Refining an antibody against an Acinetobacter LprI family protein

A phenylalanine sits on a helix just past a short loop, offering an antibody a broad, oily ring to hold. It belongs to our target, a lysozyme inhibitor LprI family protein from Acinetobacter baumannii. Every structure and binding outcome here came from computation, and none was measured.

The target sequence, possibly a single domain, was: MGIVSQNIDSPTNPVRFKLKEAQRAWIQYKEKDCQFQSSPVLKGSLYPFVHNACLVEKTENRIKELQDMQECRSGNEPGCL

The starting antibody Fv was: VH: EVQLQQSGPELVKPGASVKISCKTSGYTSTRYLEYWVKQSLGKSLEWIGGNFPVLGIITYKQFFKGKATLTVDKSSSTAYMELRSLTSEDSAVYYCARLDFNGALLSYFWGQGTSVTVSS VL: DIVMTQSQKFMSTSVGDRVSVTCKSSQNINSELAWYQQKPGQSPKALIYSASTRYSGVPDHFTGSGSGTDFTLTISNVQSADLAEYFCQQFFDITLTFGGGTKLEIK

The prefixes H: and L: mark the antibody's heavy and light chains, each numbered sequentially, and unprefixed residues are the target's. That phenylalanine was Phe49, and the loop ran from Pro40 to Ser45. In each round a script mutated the best design so far, the reference, and the result was compared with it.

In round one, making H:R31N + L:F92Y was predicted to improve recognition of the target. In CDR-H1, H:Arg31 had touched Cys54, hydrogen-bonded to Gln37 and formed a salt bridge with Glu57, but it lay near the like-charged Lys58. Neutral H:Asn31 bonded to the backbone of Val50 instead. In CDR-L3, L:Tyr92 kept the phenylalanine's contacts from Lys43 to Leu46 and added a hydrogen bond to Ser45. Relief of repulsion may have helped, though the mutations were not separated. This became the reference.

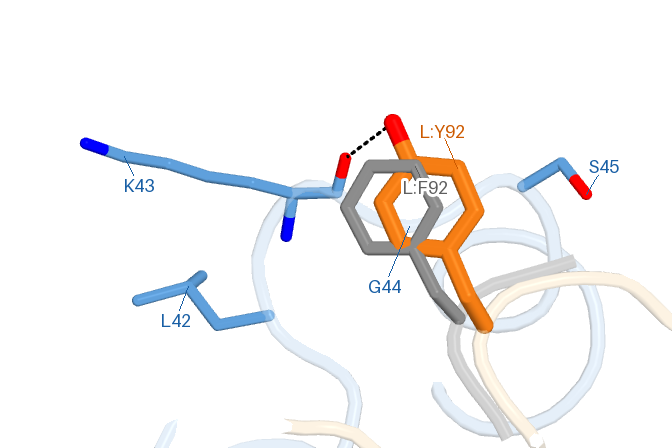
L:F92Y beside Leu42 to Ser45, with the old side chain gray, the new one orange and the target's residues blue. Dashes in these pictures mark polar contacts in a single prediction; the text goes by what most predictions agree on, which may be fewer bonds.

What H:G103W + L-chain-independent partner H:A104V did to predicted binding in round two was weaken it.

Both positions lie in CDR-H3, where the backbone of H:Gly103 had bonded to Gln37 and H:Ala104 had rested against Phe36. The mutant could not be placed reliably on the target. Perhaps this close approach left no room for larger side chains.

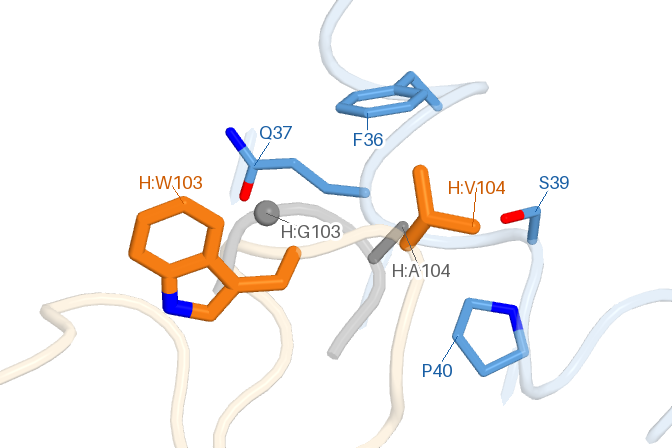
H:G103W + H:A104V near Phe36, Gln37, Ser39 and Pro40.

Round three evaluated L:E32I + L:Y92L, which neither helped nor hurt modelled binding. In CDR-L1, L:Glu32 had leaned on Val41, whereas isoleucine only grazed Pro40 and Val41. L:Leu92 lost Lys43 but kept Gly44 and the backbone pairing with Ser45 and Leu46, which needs no aromatic ring and may explain the tolerance. The reference stayed.

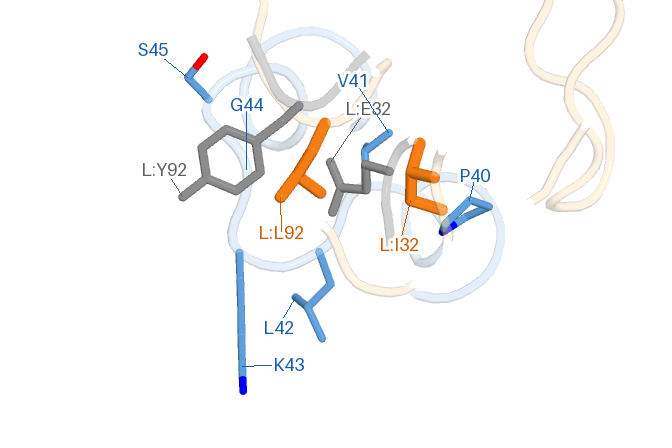
L:E32I + L:Y92L along the loop from Pro40 to Ser45.

With H:F101N + L:Y92F in round four, recognition was expected to deteriorate, and no dependable pose emerged. H:Phe101 in CDR-H3 had nestled against Leu46 and Val50, a greasy surface ill suited to a small polar amide. Since phenylalanine at L:92 had bonded to the loop in the starting model, suspicion fell mainly on the asparagine.

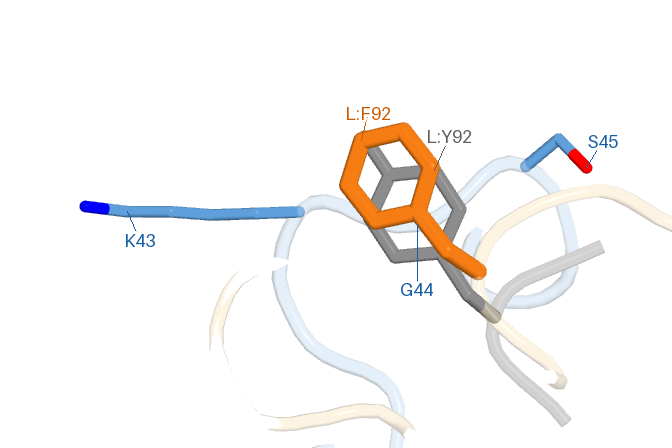
L:Y92F beside Lys43, Gly44 and Ser45.

In round five, the predicted effect of H:T30Y + H:V54K was to strengthen binding. H:Thr30 in CDR-H1 had hydrogen-bonded to Glu57; tyrosine traded that bond for a wider footprint over Ala53, Cys54 and Glu57. In CDR-H2, H:Lys54 retained the valine's contacts with Ala53 and Val56 and reached Glu57 and Glu60, forming salt bridges with both. Lysine plausibly fitted because its hydrocarbon stem could cover the helix while its tip met the acids. Both mutations were kept.

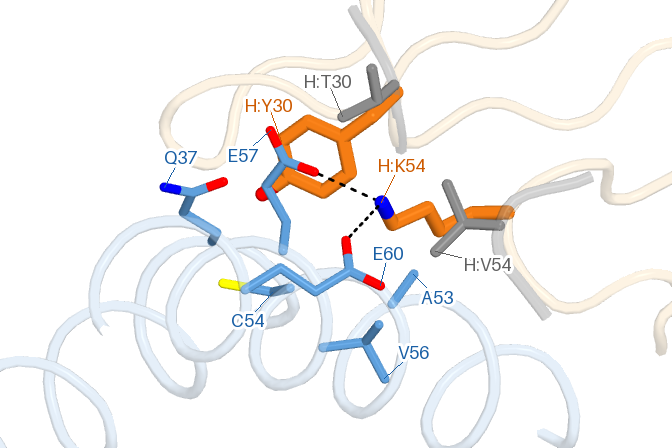
H:T30Y + H:V54K near Ala53, Cys54, Val56, Glu57 and Glu60.

Round six tested L:N30S + L:D93E, which helped computed binding. L:Asn30 in CDR-L1 had scarcely reached Lys43, but serine settled against it, as did nearby L:Glu32. In CDR-L3, L:Glu93 lost the aspartate's hydrogen bond to Ser45 and merely brushed Ser45 and Leu46. A closer fit around Lys43 may have outweighed that loss. The pair entered the reference.

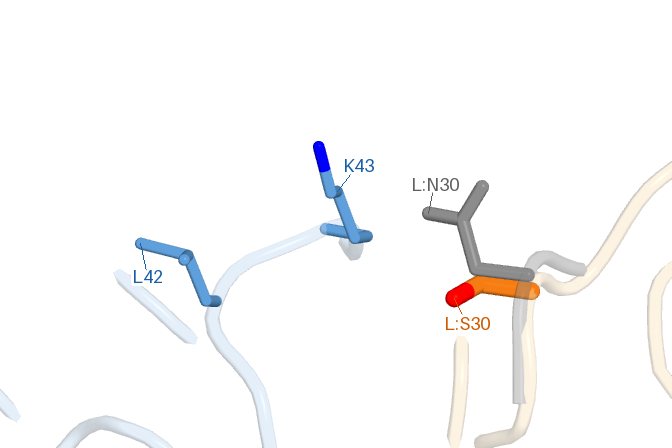
L:N30S beside Leu42 and Lys43.

When round seven introduced H:F52L + L:F91I, predicted recognition deteriorated. H:Phe52 in CDR-H2 had spanned Phe49, Val50 and Ala53, while leucine reached only Phe49. In CDR-L3, L:Ile91 touched Val41 just as phenylalanine had. The reduced coverage of the hydrophobic helix face was the likelier cause.

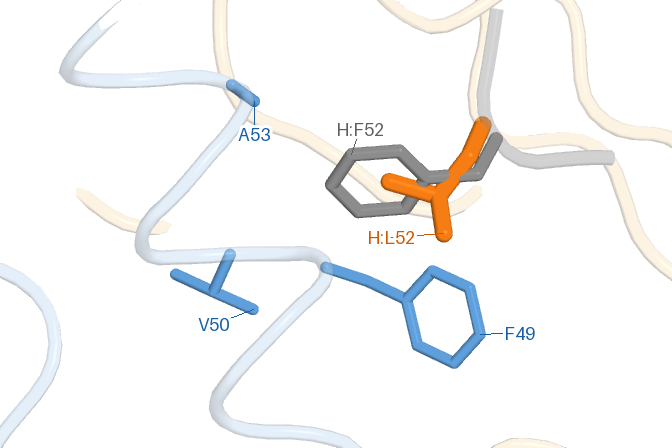
H:F52L against Phe49, Val50 and Ala53.

What round eight's H:Y30T + H:K54I did was weaken modelled binding. Threonine recovered its hydrogen bond to Glu57 but gave up the ring's contact with Cys54. Isoleucine still covered Ala53, Val56 and Glu57, yet with no charge it lost both salt bridges. Hydrophobic contact alone apparently could not replace the tyrosine and lysine together.

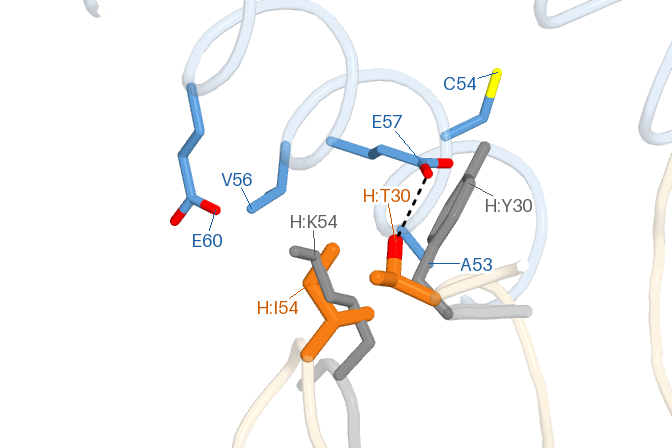
H:Y30T + H:K54I near Ala53, Cys54, Val56, Glu57 and Glu60.

Binding was next computed for H:L55Y + L:I94V, in round nine, and it suffered badly. In CDR-H2, H:Tyr55 kept the leucine's contacts with Phe49, Asn52 and Ala53 and added a hydrogen bond to the Ala53 backbone. In CDR-L3, L:Val94 still met Leu46 and Phe49, and its backbone bonded to Ser45. These contacts did not explain the drop. Elsewhere, H:Phe52 lost Ala53 and H:Gly103 lost Gln37, so the antibody may have shifted.

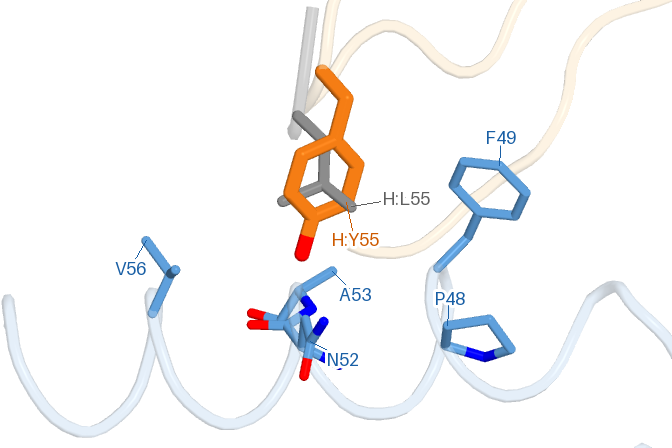
H:L55Y near Pro48, Phe49, Asn52, Ala53 and Val56.

With H:Y30P + L:S50Q in round ten, recognition was predicted to deteriorate sharply. Proline touched Glu57 but no longer Cys54, and may have constrained CDR-H1. In CDR-L2, L:Gln50 lay against Pro40 and bonded to its backbone, where serine had hardly made contact. However, L:Glu32 and L:Tyr92 lost hydrogen bonds to the backbone of Gly44 and Lys43 respectively, and H:Phe101 lost Val41, suggesting a disturbed grip on the loop.

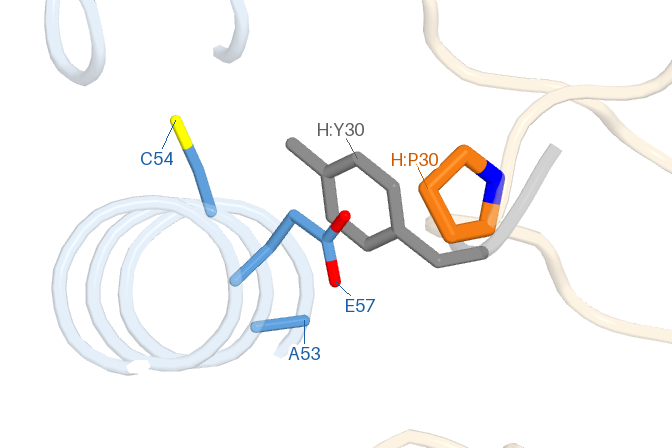
H:Y30P beside Ala53, Cys54 and Glu57.

The modelled effect of H:Y30W + L:Y92H in round eleven was to weaken binding. Tryptophan preserved the contacts with Cys54 and Glu57 and added Ala53. Histidine retained Gly44 and the backbone pairing with Ser45, but lost Lys43 and a further bond to Ser45. That looser hold may have mattered, although leucine had shed similar contacts without a net penalty, so tryptophan could not be cleared.

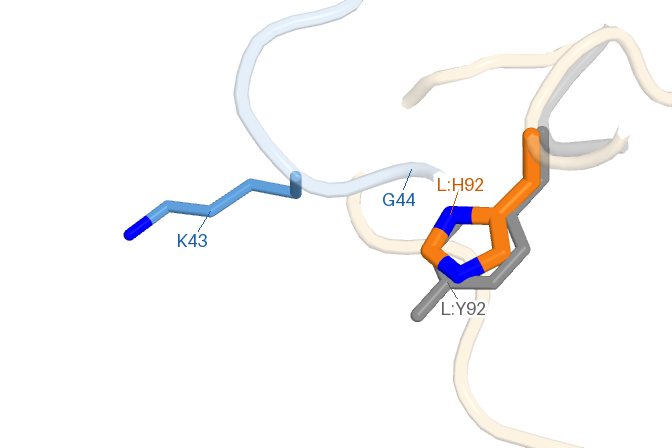
L:Y92H beside Lys43 and Gly44.

Round twelve evaluated H:Y30I + L:Y92S, which greatly hurt predicted binding and left no trustworthy pose to inspect. One tyrosine had covered Cys54 and Glu57, and the other Lys43 and Gly44. Removing both rings probably left too little surface at either end of the site.

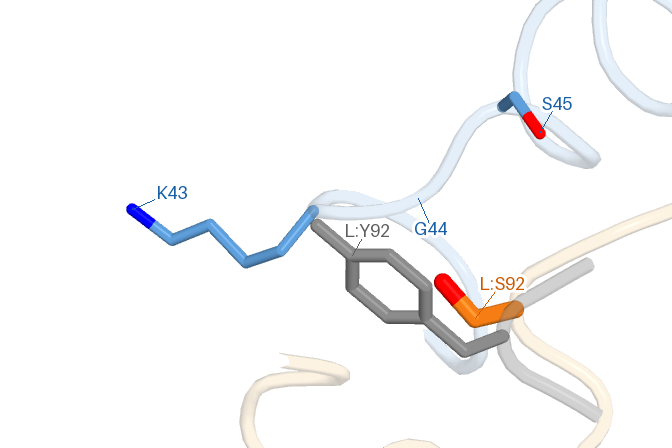
L:Y92S near Lys43, Gly44 and Ser45.

Once H:Y30T + L:E32Y was made in round thirteen, expected recognition declined. Threonine again touched only Glu57. L:Tyr32 spread over Pro40, Val41, Lys43 and Gly44, where glutamate had lain against just Val41 and Lys43, and its hydrogen bonds went to the backbone of Leu42 and Lys43 instead of Lys43 and Gly44. Meanwhile H:Phe101 lost Val41 and L:Ser30 lost Lys43. The broader loop coverage apparently did not offset the losses.

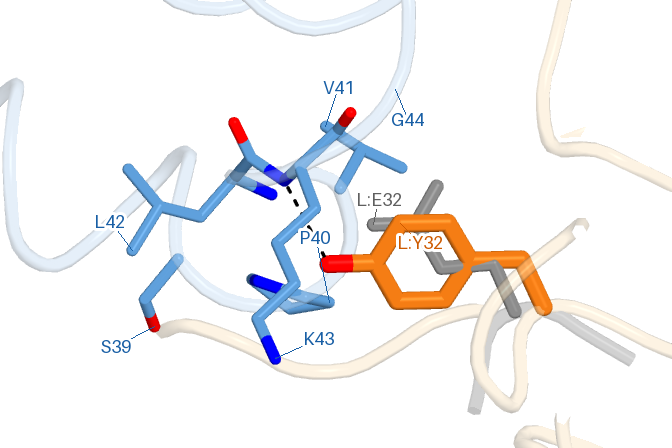
L:E32Y along Ser39 to Gly44.

What H:I57E + L:E32Y did in round fourteen was strengthen predicted binding. L:Tyr32 made the same contacts as before, its flat ring and polar hydroxyl plausibly suiting a loop that offers both hydrophobic surface and exposed backbone. In CDR-H2, H:Glu57 touched Phe49 as isoleucine had, so its contacts showed no clear benefit. The contrast with round thirteen suggested that losing H:Tyr30 had been costly there, though it could equally reflect help from the glutamate here. This became the reference.

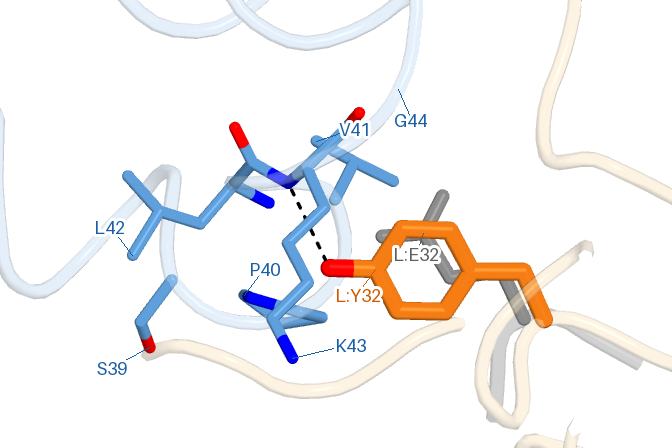
L:E32Y against Pro40, Val41, Leu42, Lys43 and Gly44.

Round fifteen examined L:Y32Q + L:E93D, which left computed binding about where it was. Glutamine kept only Val41 from the ring's footprint, but bonded to the backbone of Pro40 and Leu42. Aspartate restored the hydrogen bond to Ser45, which glutamate had only skimmed. Polar contacts may have compensated for the lost surface, and the reference stood.

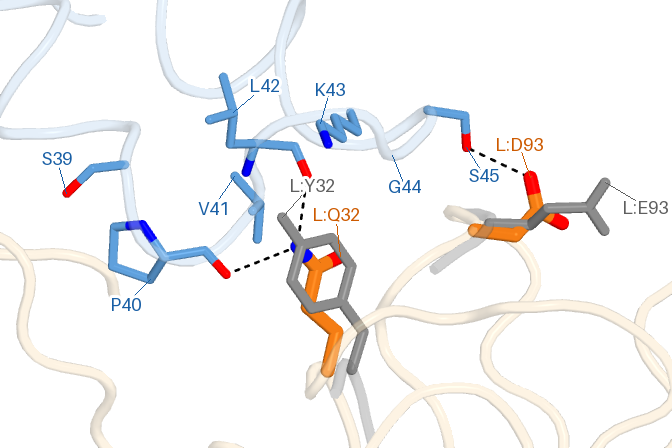
L:Y32Q + L:E93D along Ser39 to Ser45.

The best design was therefore that of round fourteen, carrying H:T30Y + H:R31N + H:V54K + H:I57E + L:N30S + L:E32Y + L:F92Y + L:D93E. It was predicted to bind far better than the start, with a confidently modelled interface.

Its sequence was: VH: EVQLQQSGPELVKPGASVKISCKTSGYTSYNYLEYWVKQSLGKSLEWIGGNFPKLGEITYKQFFKGKATLTVDKSSSTAYMELRSLTSEDSAVYYCARLDFNGALLSYFWGQGTSVTVSS VL: DIVMTQSQKFMSTSVGDRVSVTCKSSQNISSYLAWYQQKPGQSPKALIYSASTRYSGVPDHFTGSGSGTDFTLTISNVQSADLAEYFCQQFYEITLTFGGGTKLEIK

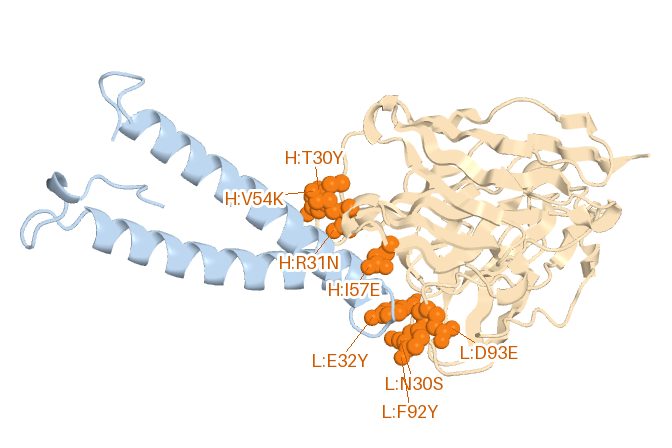
The final complex, with the target pale blue, the antibody pale orange and side chains that differ from the start as orange spheres.

So what did this target want? Mutations always came in pairs, so single-position preferences remain inferences. The predictions favored a hydrophobic core around Leu46, Phe49, Val50 and Ala53, supplied by H:Phe52, H:Leu55, H:Phe101 and L:Ile94. Farther along the helix, they favored tyrosine at H:30 over Cys54 and Glu57, neutral asparagine at H:31, and positively charged lysine at H:54 facing Glu57 and Glu60. At the loop, they favored side chains that offer surface and bond to its backbone: tyrosine at L:32 and L:92, with glutamine and leucine respectively tolerated in the pairs tried.

The predictions argued against adding bulk at H:Gly103 and H:Ala104, shrinking the core phenylalanines, or giving up H:Tyr30. They also disfavored the pairs that put tyrosine at H:55 or glutamine at L:50, where a new hydrogen bond came with lost contacts elsewhere.